# Substitutions in a minibinder against an HPF/RaiA family protein

The target is an HPF/RaiA family ribosome-associated protein from Thiohalocapsa.

Target sequence: MSVRITGDTLALDRKLNRRINRLAADLGQSAPDQPLDLQARIAEEFDQLRGHRVRCELVATLPGKRQIIVREAQKKAEDAIDAAFGGLRTKLRRLRIRSLSKAGAADDLRATGT

Starting binder sequence: GYKLKVDIDLNSGSFAVQLVPLDSPEARRPFQPSPRAIPASSAEEAARKLREQVREQGVPISEEELEELIRQLERALQ

Co-folded model of the target and the binder:
Amino acid sequence: MSVRITGDTLALDRKLNRRINRLAADLGQSAPDQPLDLQARIAEEFDQLRGHRVRCELVATLPGKRQIIVREAQKKAEDAIDAAFGGLRTKLRRLRIRSLSKAGAADDLRATGT
Amino acid sequence: GYKLKVDIDLNSGSFAVQLVPLDSPEARRPFQPSPRAIPASSAEEAARKLREQVREQGVPISEEELEELIRQLERALQ
């Protein structure tokens, strides 16, 4: 798993970098048979209704060039990062369930014992 | 106005910065390889190179705004 961080100067914050690296490592351990590359984009934004926020966008690239994108914005950078990784875990779990259903329908449900 | 875009490789710890106008399409895009991108491994190196780039290329950024962006960069890397 590779991890790159982009964005504005907030993306250089070492505490945020360590948090992203830890959450990415946890994600990789939960699905070791599904390699992915991760790009995190961290930037401050101003919302006229909500005021100052931090946006975290995660782009996970899977084998076969499939991408999963999650975007979250929160008042605190740590919260945006946590929410984005939570959303990414949910989307990866749903994708895995769909993949297992399709593979079973295609050929070998009986052979795999599902 | 201007902002800094950054790109960090967590494995090497090296980074690149790029000065972009806020009203340009590049400000809304992810970081892309560019001749204007400045590779650096420290805040001091990035600041020096940014000042040189502004001077040599005649970037129409005020000295006050450039130094504020550099201060933000230095603060983030503490």
């Amino acid at each position: 798993m590779s991890v790159r961080i982009t964005g504005d100067t907030l993306a250089l914050d070492r505490k945020l970098n360590r948090r992203i690296n830890r959450l990415a490592a946890d994600l990789g351990q939960s699905a070791p048979d599904q390699p992915l590359d991760l790009q995190a984009r961290i930037a401050e934004e101003f919302d006229q209704l909500r005021g100052h926020r931090v946006r975290c966008e995660l782009v996970a690239t899977l084998p076969g060039k499939r991408q999963i994108i999650v975007r979250e914005a929160q008042k605190k950078a740590e919260d945006a990062i946590d929410a984005a990784f939570g959303g990414l875990r949910t989307k990866l779990r749903r994708l895995r369930i769909r993949s297992l259903s399709k593979a079973g329908a295609a050929d070998d449900l009986r052979a795999t014992g599902t | 106005g201007y902002k800094l875009k950054v790109d960090i490789d967590l494995n090497s710890g090296s980074f690149a910065v790029q000065l972009v106008p806020l009203d340009s399409p590049e400000a809304r895009r992810p970081f892309q390889p560019s001749p204007r991108a400045i590779p650096a491994s420290s805040a001091e190196e990035a600041a020096r190179k940014l000042r040189e780039q502004v001077r040599e290329q005649g970037v129409p950024i005020s000295e006050e705004e450039l130094e504020e962006l550099i201060r933000q960069l230095e603060r983030a890397l503490q």

Every structure and outcome here is a computational prediction, and none comes from an experiment.

## The first strand and nearby loops

The first candidate carries D7H. The binder's Asp7, in its first strand, forms a salt bridge with target Arg4 and rests against Thr6. The candidate ranks worse and yields no reliable binding pose. Histidine is mostly neutral, so it probably partners arginine less well.

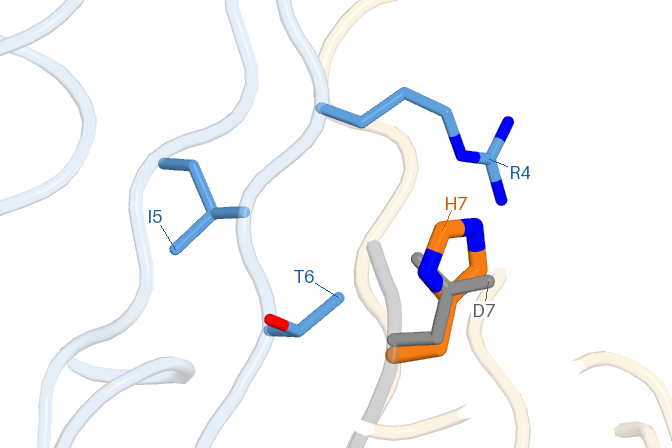
D7H, overlaid on the parent's pose near target Arg4 and Thr6, with the old side chain gray, the new one orange and target residues blue. Only one of the repeated predictions is pictured each time, with dashes for its possible hydrogen bonds; the description keeps to bonds found in a majority of the models.

Next come I8V, D9S and R28K together. The binder's Ile8 pairs its backbone with target Ile5 and touches Leu12, Asp9 bridges to target Arg4, and the backbone of loop residue Arg28 hydrogen-bonds to target Arg41. The ranking is essentially unchanged, so the parent sequence stays. The pose is uncertain, and opposing effects could be cancelling.

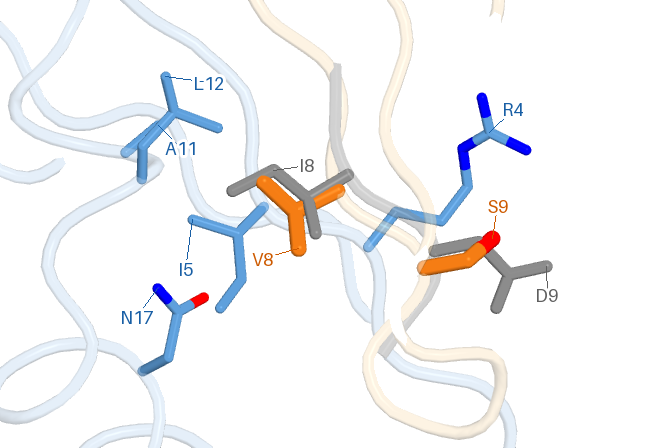
I8V and D9S beside target Arg4, Ile5 and Leu12.

Another candidate combines L10Y, R29E and A76Y. In the binder's loops, Leu10 nestles against target Val3, Ile5, Asn17 and Asn21, and Arg29 grazes target Arg41. Ala76, in the second helix, touches target Leu12. The predicted effect is negative, with no dependable placement. Two bulky tyrosines may crowd the interface, but no single substitution can be blamed.

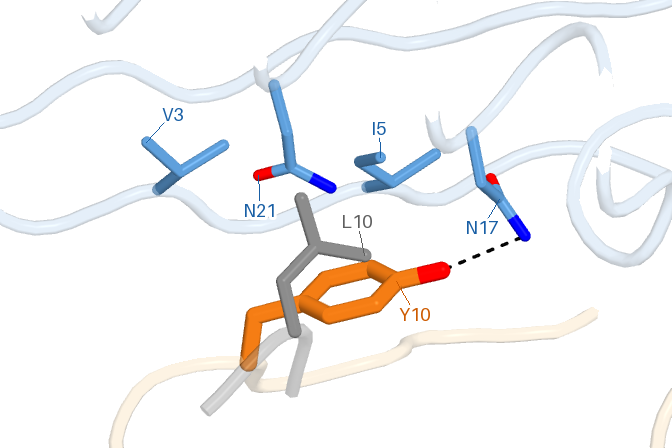
L10Y among target Val3, Ile5, Asn17 and Asn21.

L10D alone replaces that same leucine with a carboxylate. This is computed to be unfavorable, and the complex is poorly defined. The likely cost is stripping water from a charge next to target Val3 and Ile5, which offer nothing in return.

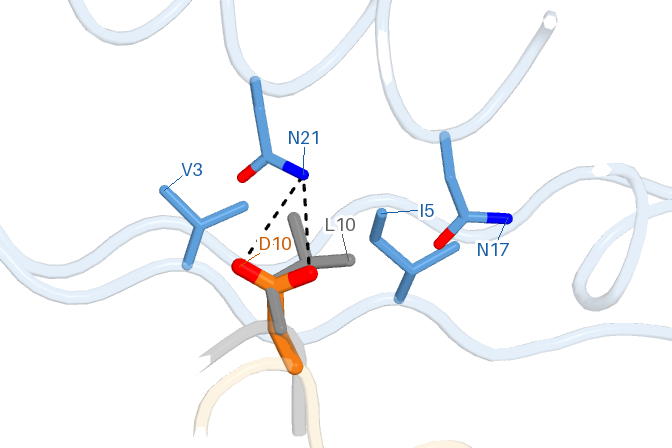
L10D with target Val3, Ile5, Asn17 and Asn21.

## Strand and helix around target Leu12

A76K and L77E put charges on two binder helix positions that both lie against target Leu12. The candidate ranks worse and cannot be placed reliably. Covering a leucine with charged residues plausibly sacrifices hydrophobic packing, although the two substitutions cannot be separated.

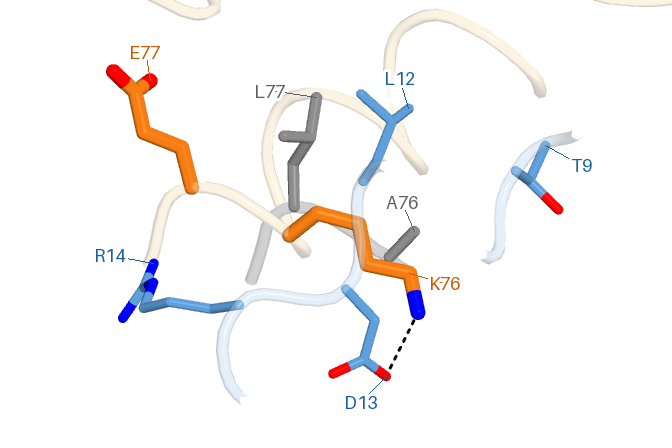
A76K and L77E near target Thr9, Leu12, Asp13 and Arg14.

I8V now appears alone, trimming one carbon from the binder residue that pairs with target Ile5 and touches Leu12. It ranks far better and becomes the parent sequence. Val8 keeps both interactions and adds packing against Ile5, so the paired strands may sit together more comfortably. The result also suggests that D9S, R28K or both masked this benefit earlier.

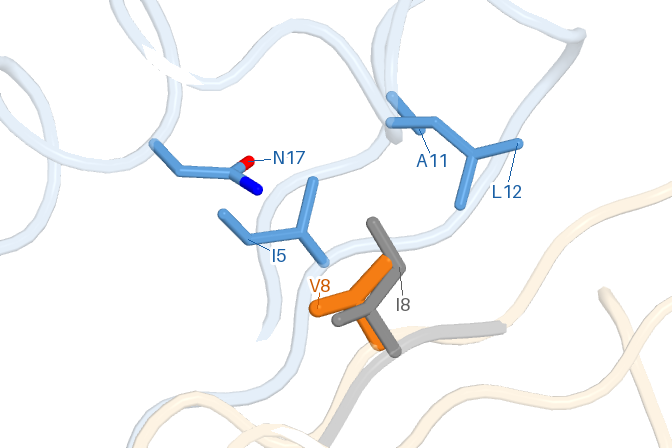
I8V beside target Ile5, Ala11, Leu12 and Asn17.

On that background, A76L enlarges the helix alanine facing target Leu12. The predicted effect is strongly negative. Leucine may not fit alongside its present neighbors, but without a trustworthy pose there are no contacts to confirm this.

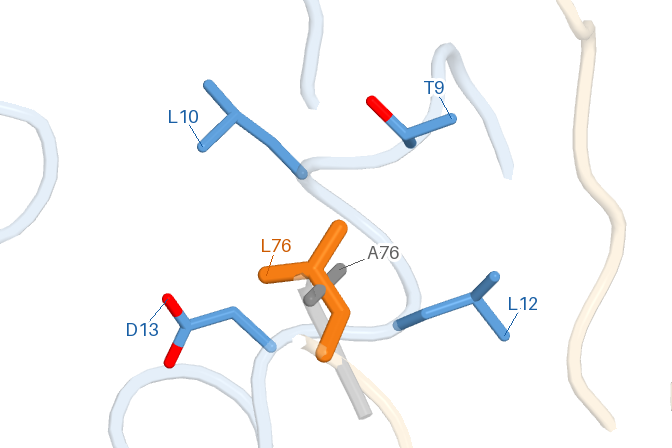
A76L near target Thr9, Leu10, Leu12 and Asp13.

The next candidate joins A76L to V6N and R28Y. The binder's Val6 pairs its backbone with target Gly7 and touches Asp8, Ala11 and Leu12. Ala76 also meets Leu12, while Arg28 now has no persistent partner. This ranks far worse, again without a settled pose. A76L could account for that by itself, so we learn little about the other two.

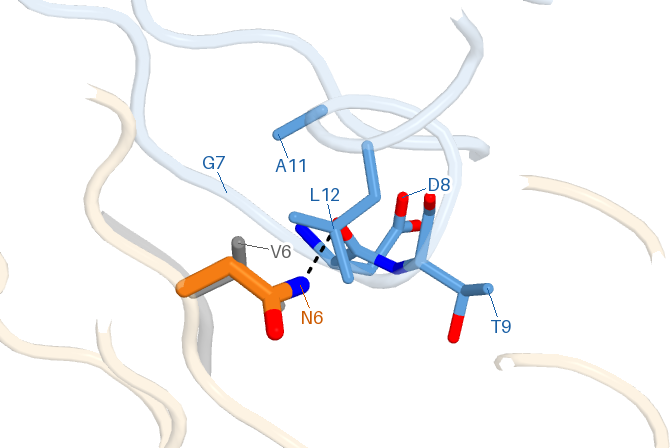
V6N with target Gly7, Asp8, Ala11 and Leu12.

D7E, F15L and L73M alter the binder aspartate that bridges to target Arg4, along with two residues covering target Leu12: Phe15 in the second strand and Leu73 in the second helix. The combination is computed to be unfavorable. Glu7 still touches Thr6 but loses the salt bridge, Leu15 loses steady contact, and Met73 stays on Leu12. Elsewhere, binder Val8 loses its packing against Ile5, while binder Asn11 gains hydrogen bonds to the backbone of target Met1 and Val3. The losses apparently outweigh that gain.

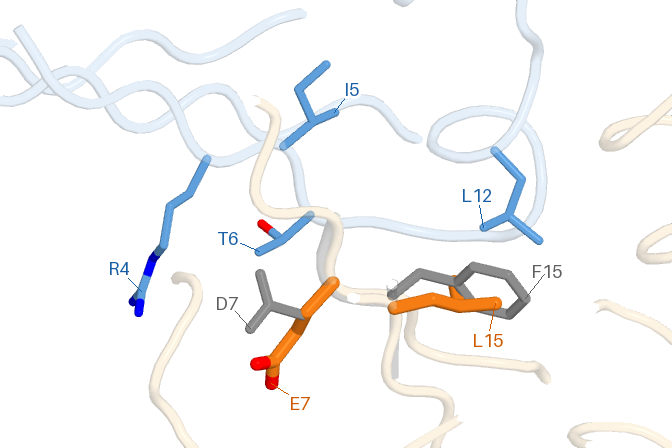
D7E and F15L with target Arg4, Thr6 and Leu12.

A76L is then paired with L77M. Both old residues touch target Leu12, and the backbone of Leu77 hydrogen-bonds to target Arg14. The candidate ranks better, and both substitutions are carried forward. Leu76 reaches target Thr9, Leu10 and Asp13 and makes a backbone hydrogen bond with Arg14, while Met77 covers Leu12. Binder Asn11 bonds to the backbone of target Met1 and Val3, and binder Gln72 meets Thr9. Since A76L alone is so unfavorable, flexible methionine probably makes room for its larger neighbor.

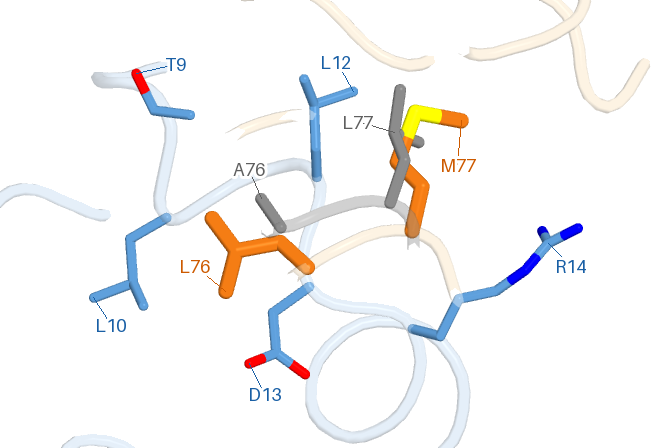
A76L and L77M beside target Thr9, Leu10, Leu12, Asp13 and Arg14.

L4K, P30V and L76R follow. The binder's Leu4, in the first strand, only brushes target Gly7 through Thr9, loop residue Pro30 skims target Arg41, and Leu76 holds the contacts just described. The predicted effect is strongly negative. Arg76 keeps those contacts, touches Leu12 and adds salt bridges to target Asp13 and Glu44. Lys4 rests on Thr9, and Val30 remains peripheral. However, binder Met77 leaves Leu12 and binder Phe31 leaves Thr6. The new salt bridges may not repay the lost packing, though any of the three substitutions could be responsible.

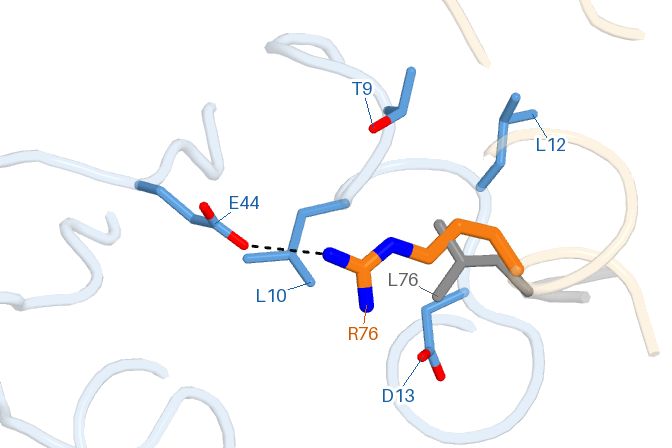
L76R with target Thr9, Leu12, Asp13 and Glu44.

## Along the paired strands

V6S, V8L and L22K arrive together. The binder's Val6 pairs with target Gly7 and touches Asp8, Ala11 and Leu12, Val8 pairs with and leans on target Ile5, and loop residue Leu22 makes no lasting contact. The set is computed to be favorable and enters the parent sequence. Both backbone pairings survive. Ser6 adds side-chain hydrogen bonds to the backbone of Gly7 and Asp8, Leu8 spans Ile5 and Leu12, and binder Leu73 picks up Thr9. Lys22 stays out of contact. Serine may satisfy exposed backbone groups while leucine supplies packing, but neither is tested alone.

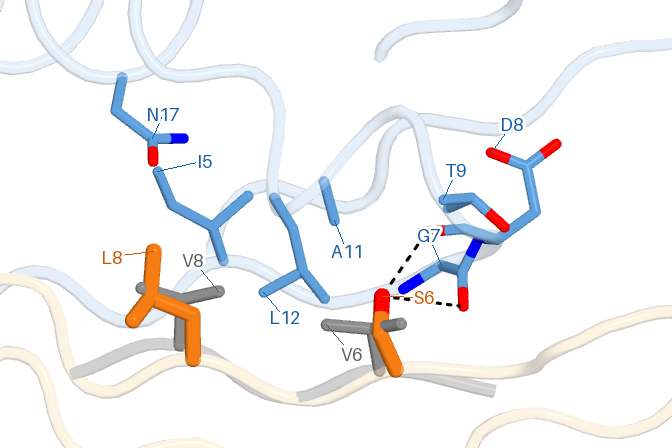
V6S and V8L along target Ile5, Gly7, Asp8 and Leu12.

K5Y, L8P and D9N all fall on the binder's first strand, where Lys5 lightly contacts target Gly7 and Asp8, Leu8 pairs with Ile5 and covers Leu12, and Asp9 bridges to Arg4. The candidate ranks far worse, and no convincing complex emerges. Proline is the main suspect, because it lacks the amide hydrogen used in strand pairing, but the other two may contribute.

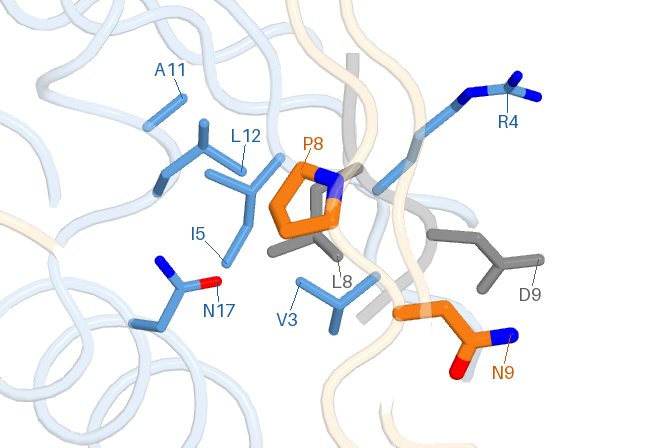
L8P and D9N near target Arg4, Ile5 and Leu12.

D9E lengthens the binder's Asp9, a salt-bridge partner of target Arg4. The predicted effect is neutral, and the parent sequence is retained. Glu9 only grazes target Val3 and Arg4, and binder Asn11 loses its bond to Val3. This bridge seems dispensable here, perhaps because Asp7 can also engage Arg4.

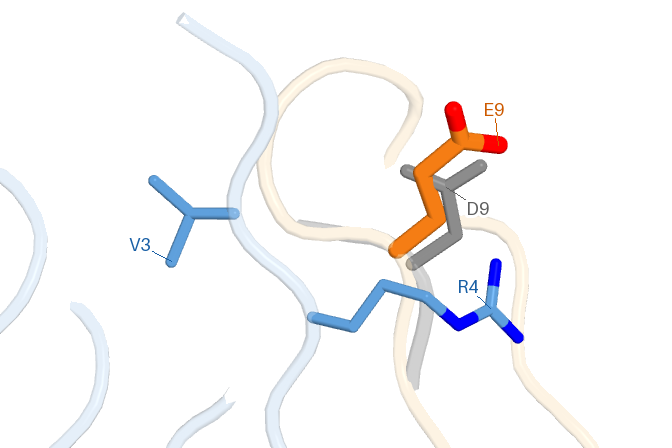
D9E beside target Val3 and Arg4.

The same substitution is next combined with L4R, at the binder leucine that brushes target Gly7 through Thr9. The pair is computed to be highly unfavorable and gives no reliable pose. With D9E neutral alone, suspicion falls on L4R or the combination, although leucine's light contacts do not explain so large an effect.

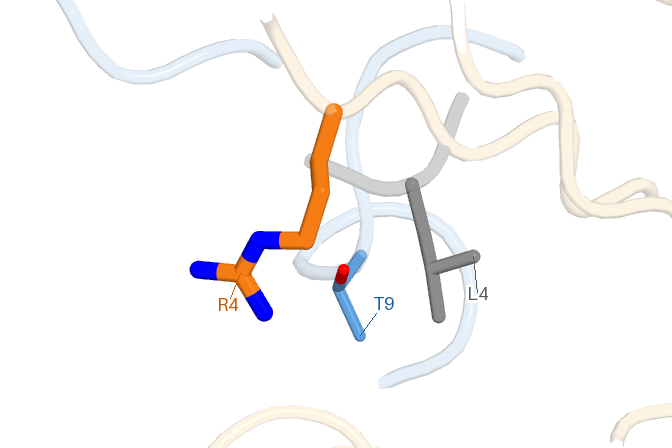
L4R, overlaid on the parent's pose, next to target Thr9.

## The rim of the interface

S34G, E56R and Q72R change a loop, the first helix and the second helix of the binder, respectively. Ser34 and Glu56 have no stable target contact, and Gln72 just reaches target Thr9. The predicted effect is positive, and all three are kept. Arg72 forms a salt bridge with target Glu44, while Gly34 and Arg56 remain unengaged and binder Ser6 loses its side-chain bond to Gly7. The new charge pair is the most visible explanation, but it is not isolated.

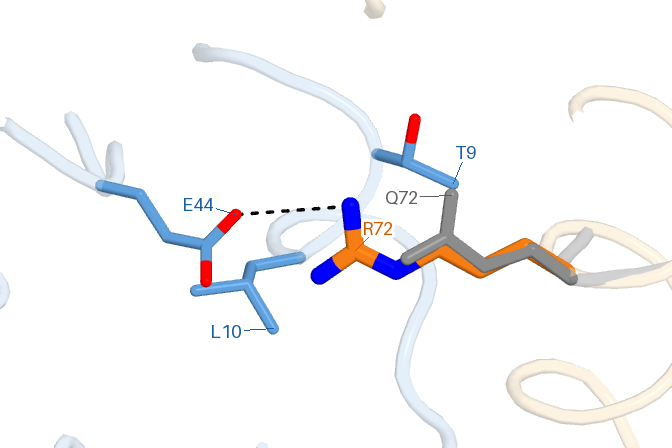
Q72R with target Thr9, Leu10 and Glu44.

## The interface as a whole

The best design carries V6S, I8L, L22K, S34G, E56R, Q72R, A76L and L77M. It ranks far better than the start, and its interface is confidently predicted.

Its sequence is: GYKLKSDLDLNSGSFAVQLVPKDSPEARRPFQPGPRAIPASSAEEAARKLREQVRRQGVPISEEELEELIRRLERLMQ

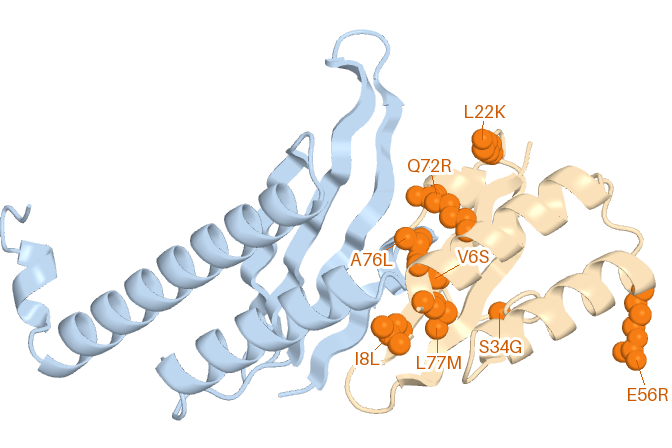
The final complex, with the target pale blue, the binder pale orange and side chains that differ from the start as orange spheres.

The predictions favor a binder that pairs its backbone at positions 4, 6, 8 and 10 with target Thr9, Gly7, Ile5 and Val3. Position 6 accommodates a small hydrogen-bonding serine, position 8 suits valine or leucine, and position 10 suits leucine. Aspartate at 7 is the preferred partner for target Arg4, while position 9 accepts either acid.

They also favor hydrophobic cover for target Leu12 from binder Phe15, Leu73 and Met77. The neighboring Leu76 is favorable only in candidates that also have Met77, and arginine at 72 can complement target Glu44. The predictions argue against aspartate at 10 and, on the weaker evidence of combined substitutions, against proline in the paired strand, positive charge at 4, and charged side chains at 76 or 77.